# Designing a minibinder for AaxB

The target is the pyruvoyl-dependent arginine decarboxylase AaxB from Bacillota.

Target sequence: MLQTPKKFTLVAATAEGRTRLNAFDNALLASGIGNLNLLKVSSILPPAAEFVEKLSIPPGSLTPTAYGSISSDVPGEVISAAVGIGFSKNDFGVIMEFSGKCDKAEAERQIRAMVEEAFEVRGIPLVEVMVKATDCTVKTCACAFAAVALWY

Starting binder: GEEVPLEPIQVEDKAGDRYEARLTMLNAGGRAAWVEGHVYLVDPQGRKHLVLEAMLRPKNIPLFIRFLEQ

All structures and binding effects here come from computation rather than measurement.

## Round 1

What does L56H+Q70Y do to the starting binder?

The variant is predicted to bind much more weakly. Binder strand residue L56 originally rests against target N37, while loop residue Q70 only grazes target M1. The variant cannot be placed reliably, so the cause is unclear. Mutations carry forward only when they improve on the best design so far.

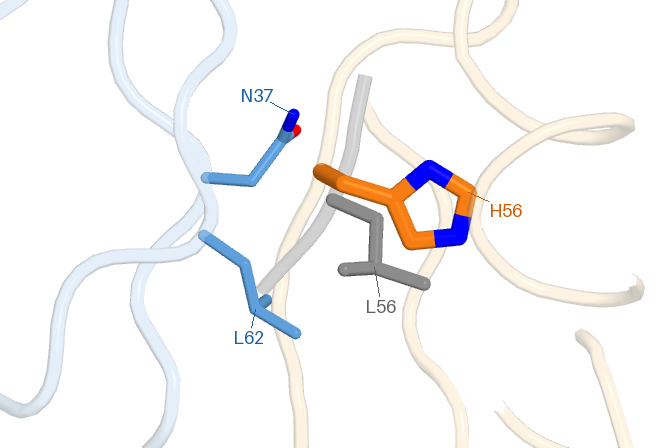
L56H beside target N37 and L62, with the old side chain gray, the new one orange and target residues blue. These views use one predicted model apiece and draw its polar contacts as dashes; a bond that most other predictions lack is treated as absent in the text.

## Round 2

How does E53H+N60Q+F67Y fare?

Predicted binding is much weaker, with no dependable pose. In the starting binder, strand residue E53 forms a salt bridge with target K40. On the helix, N60 hydrogen-bonds to target N37, and F67 meets target L2, L39 and L62. Losing the charge or adding a hydroxyl among leucines could hurt.

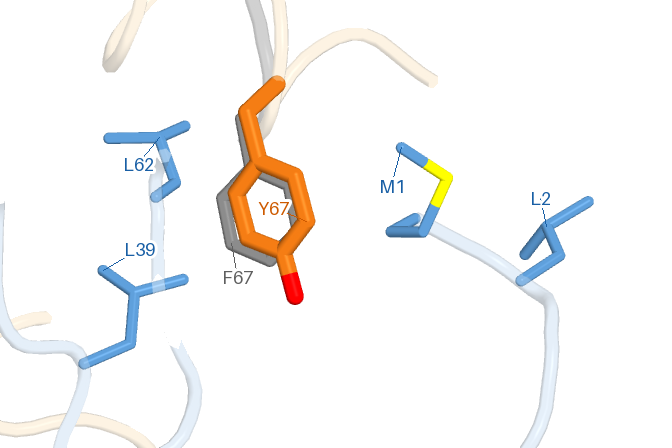
F67Y beside target M1, L2, L39 and L62.

## Round 3

What happens with A54W+M55W?

This pair is predicted to bind much more weakly. Binder A54 and M55 lie on the strand that pairs with the target, touching its L39 and F24 respectively. Two tryptophans may crowd this junction, though no reliable pose confirms it.

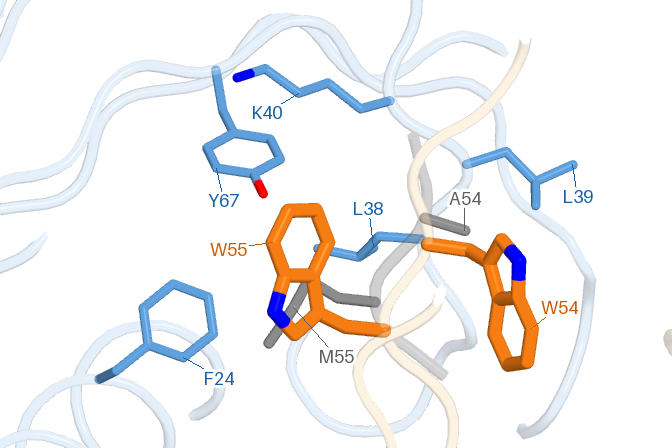
A54W+M55W beside target F24, L38, L39, K40 and Y67.

## Round 4

What follows from A28L+M55Y+R57H?

Much weaker binding is predicted, and the pose is uncertain. Binder A28 and M55 originally touch target L21 and F24. Binder loop residue R57 forms a salt bridge with target D25 and hydrogen-bonds to the target's G34 backbone. A shorter, mostly neutral histidine probably cannot do both.

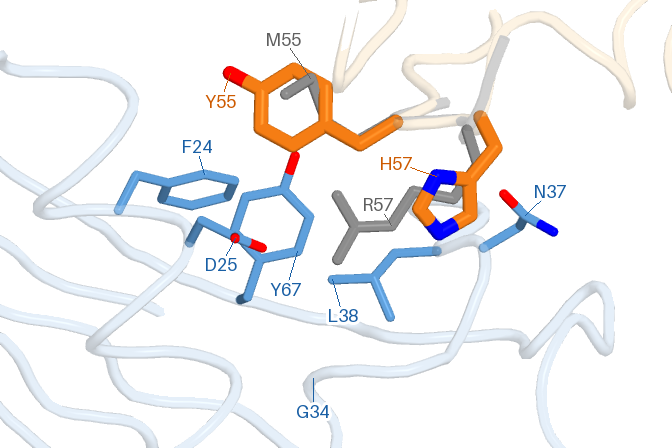
M55Y+R57H beside target F24, D25, G34, N37, L38 and Y67.

## Round 5

How does L26I+N27V+N60Q compare?

It is predicted to bind much more weakly. Binder strand residue L26 originally leans on target L21, which binder N27 only brushes, and binder N60 bonds to target N37. No trustworthy pose explains the loss. N60Q also appears in round 2, but never alone.

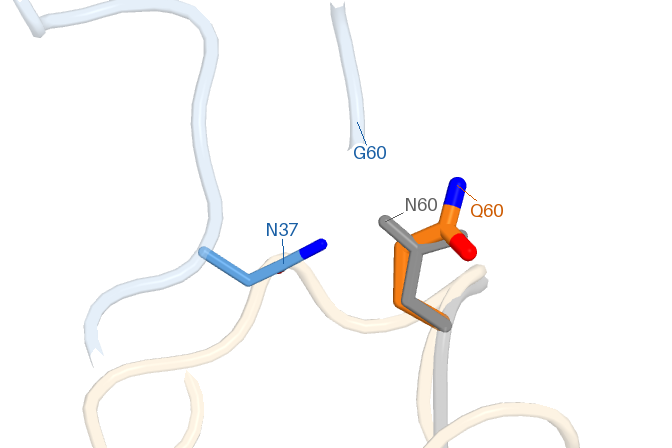
N60Q beside target N37 and G60.

## Round 6

What is the effect of E53Y+R57Y?

The variant is predicted to bind more weakly, and its placement is unresolved. Neutral tyrosines cannot form the binder's salt bridges to target K40 and D25, a plausible cause.

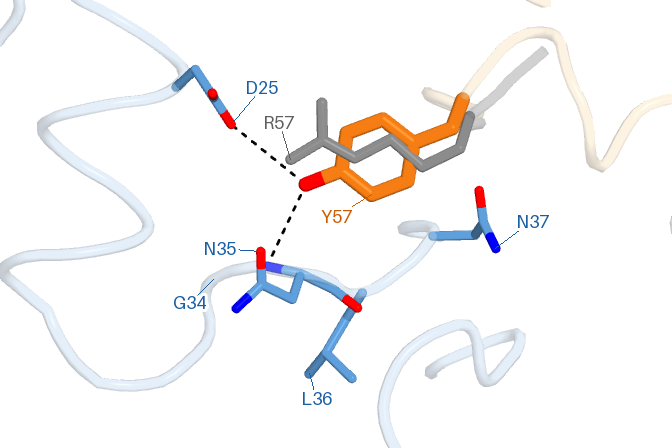
R57Y beside target D25, G34, N35, L36 and N37.

## Round 7

What does G1D+N60S change?

This variant is predicted to bind much more tightly and becomes the best design so far. Binder G1 has no lasting contact, whereas D1 hydrogen-bonds to target T19 and the backbone of target R20 and L21. Binder D1 and A33 also settle against that leucine. Aspartate suits the exposed backbone NH groups at the start of a helix, which may explain the gain. Binder S60 keeps the hydrogen bond to target N37 but loses the packing.

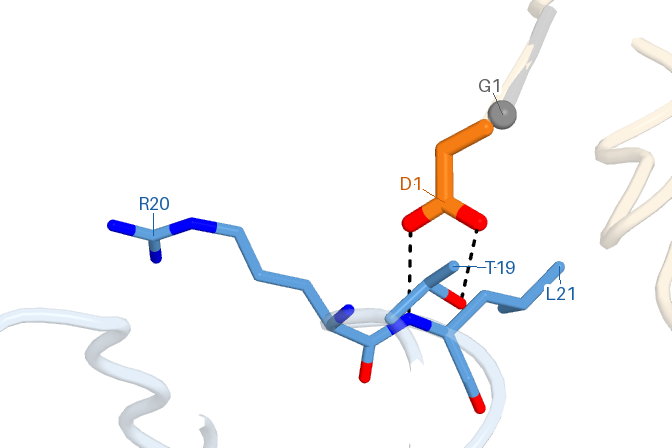
G1D beside target T19, R20 and L21.

## Round 8

Where does D1S+A21V+S60D lead?

Predicted binding is about the same, so these mutations are left behind. Binder S1 loses the aspartate's hydrogen bonds, while D60 keeps the bond to target N37 and adds packing. Binder strand position 21 has no steady contact either way. The effects may offset each other, or the D1 bonds may matter less than they seem to.

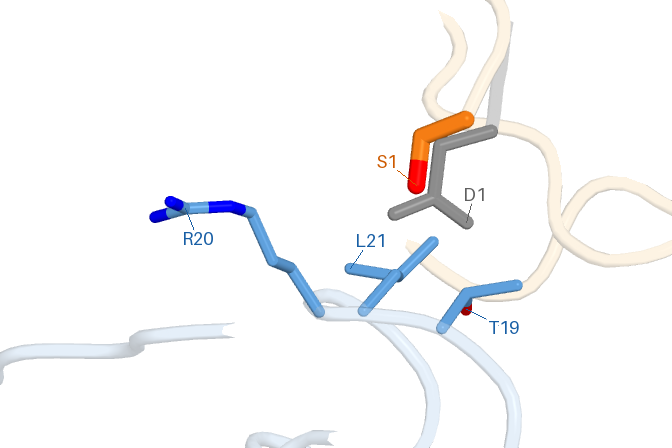
D1S beside target T19, R20 and L21.

## Round 9

How does A33L+S60N fare?

Tighter binding is predicted, and both mutations are kept. Binder strand residue L33 offers target L21 more hydrophobic surface than alanine does, and binder N60 regains packing against target N37. Either could help. Meanwhile, binder D1 loses its bond to target R20, and binder W34 and A54 lose packing against target L21 and L39 respectively.

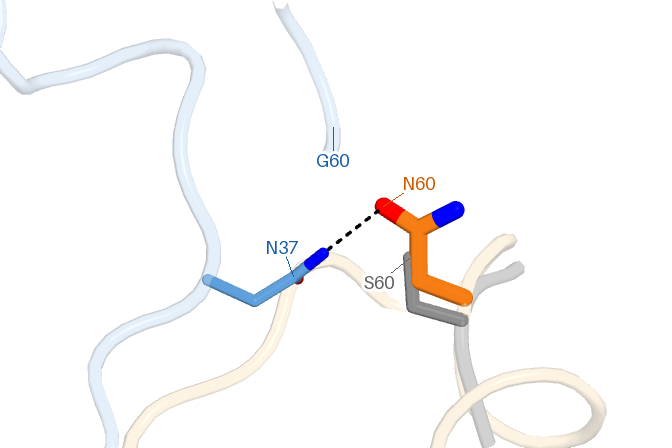
S60N beside target N37 and G60.

## Round 10

What happens with L26D+N27S+E53H?

The binder is predicted to bind more weakly. Its H53 keeps the backbone hydrogen bond and packing with target K40 but loses the salt bridge. Its D26 still meets target L21, now setting a charge against a hydrophobic side chain. Both changes are plausible costs. Binder S27, like N27, only skims that leucine.

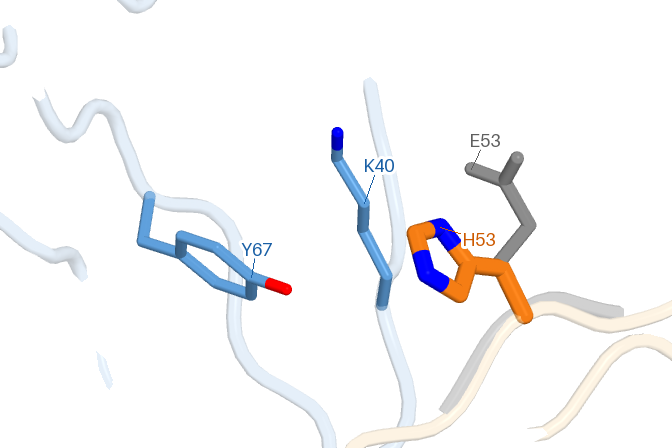
E53H beside target K40 and Y67.

## Round 11

What comes of E7P+N27I+N60S?

The result is predicted to bind more tightly and becomes the best design so far. Contacts do not explain why: binder loop position 7 still has no steady partner, position 27 still just brushes target L21, and S60 retains only the hydrogen bond to target N37. Proline may stiffen the loop, and isoleucine may favor the strand. Swaps in both directions between asparagine and serine at position 60 accompany gains, so neither is clearly preferred.

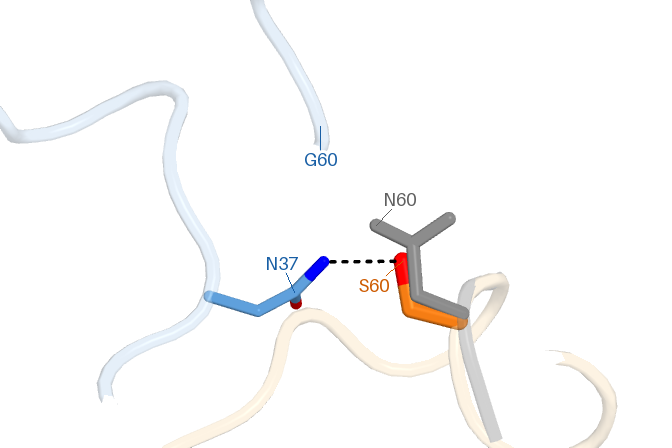
N60S beside target N37 and G60.

## Round 12

How does L56W+L63Y+F67K compare?

It is predicted to bind much more weakly. Binder W56 still touches target N37, but the binder helix loses its hydrophobic contacts: position 63 leaves target L62, position 67 leaves target L2, L39 and L62, and unchanged F64 leaves target L39. Polar and charged groups probably suit this leucine patch poorly.

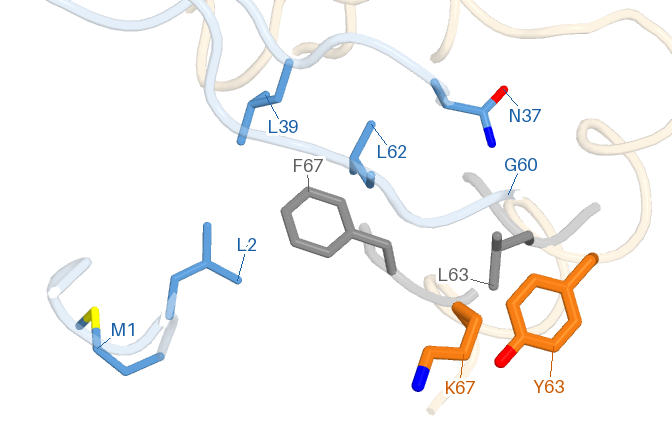
L63Y+F67K beside target M1, L2, N37, L39, G60 and L62.

## Round 13

What does D1Y+S60H do?

Weaker binding is predicted. Binder Y1 lies against target R20 and L21 but gives up the hydrogen bonds to target T19 and the L21 backbone. Binder H60 keeps its bond to target N37 and adds packing there and on target G60. Since round 8 loses the D1 bonds without a net penalty, bulk at either position may contribute.

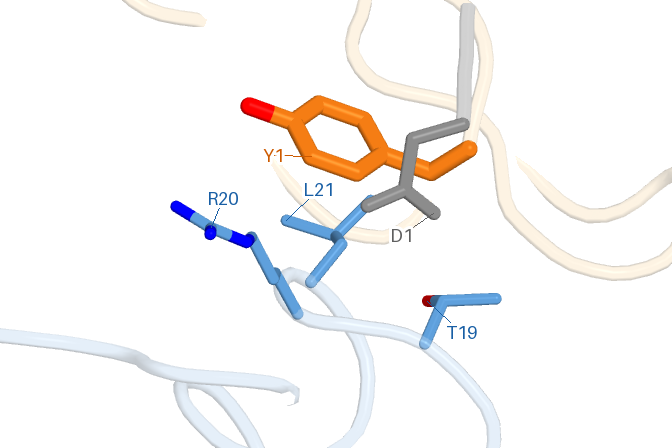
D1Y beside target T19, R20 and L21.

## Round 14

What is the effect of L26I+L52R+F64Y?

Predicted binding is much weaker. Binder strand residue L52 rests on target L39, whereas R52 only grazes target L2. Binder I26 and Y64 keep their contacts with target L21 and L39. Elsewhere, binder A28, W34 and A54 gain packing, while binder L33 loses contact with target D25. A charge and a hydroxyl near the leucine patch may outweigh the gains.

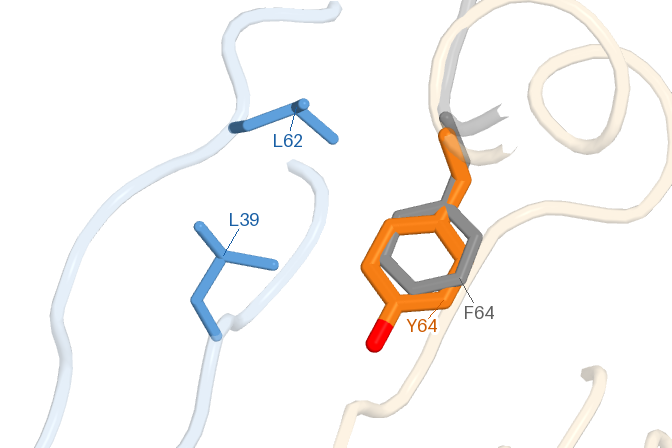
F64Y beside target L39 and L62.

## Round 15

Where does I27V+A54F lead?

The pair is predicted to bind more weakly. Before and after, binder position 27 only skims target L21, and position 54 only skims target L38, L39 and K40. The larger ring adds no firm packing, and the contacts leave the loss unexplained.

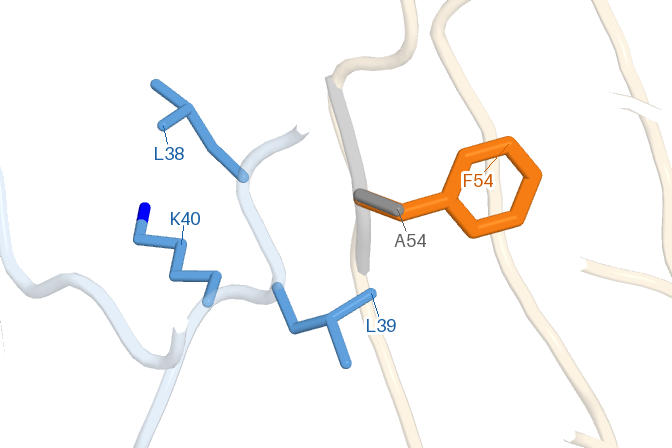
A54F beside target L38, L39 and K40.

## Round 16

How does M25E+H38K fare?

It is predicted to bind much more weakly, with no reliable pose. Neither original binder residue steadily touches the target. Both lie in strands, so the new charges may disturb the sheet supporting the interface.

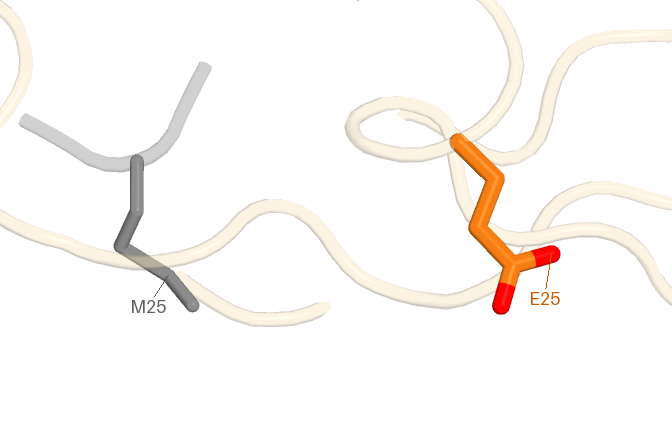
M25E with the variant laid onto the earlier design's pose and no target residue near enough to draw.

## What this target wants

The best design overall comes from round 11. It carries G1D+E7P+N27I+A33L+N60S and is predicted, with a confidently modelled interface, to bind much more tightly than the start.

Final binder: DEEVPLPPIQVEDKAGDRYEARLTMLIAGGRALWVEGHVYLVDPQGRKHLVLEAMLRPKSIPLFIRFLEQ

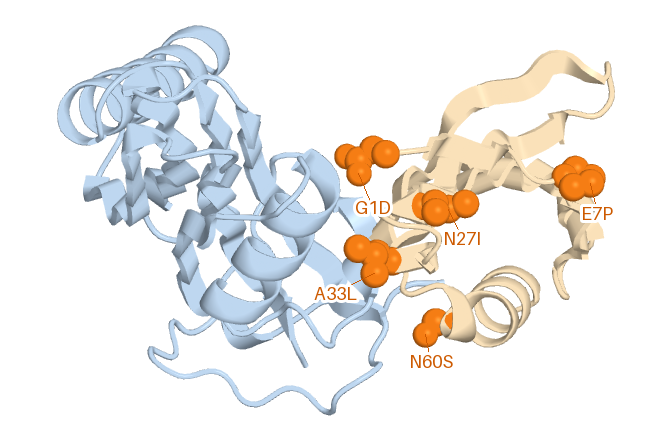
The final complex, with the target pale blue, the binder pale orange and side chains that differ from the start as orange spheres.

The predictions favor a binder strand whose backbone pairs with target K40 and L38 through E53 and M55. They also favor complementary charges: an acid at binder position 53 for target K40, and arginine at 57 for target D25.

Two hydrophobic areas complete the core. Binder L26, A28, L33, W34 and M55 cover the target helix around L21, F24 and L28, while binder L52, L63, F64 and F67 cover target L2, L39 and L62. At the edges, the favored designs have aspartate at binder position 1, bonding near target T19, and serine or asparagine at 60, bonding to target N37.

The predictions disfavor removing the salt bridges, adding polar or charged groups to the hydrophobic areas, placing large aromatics at binder positions 54 to 56, and introducing charges at binder positions 25 and 38. Because every round combines mutations, these preferences for individual positions remain inferences.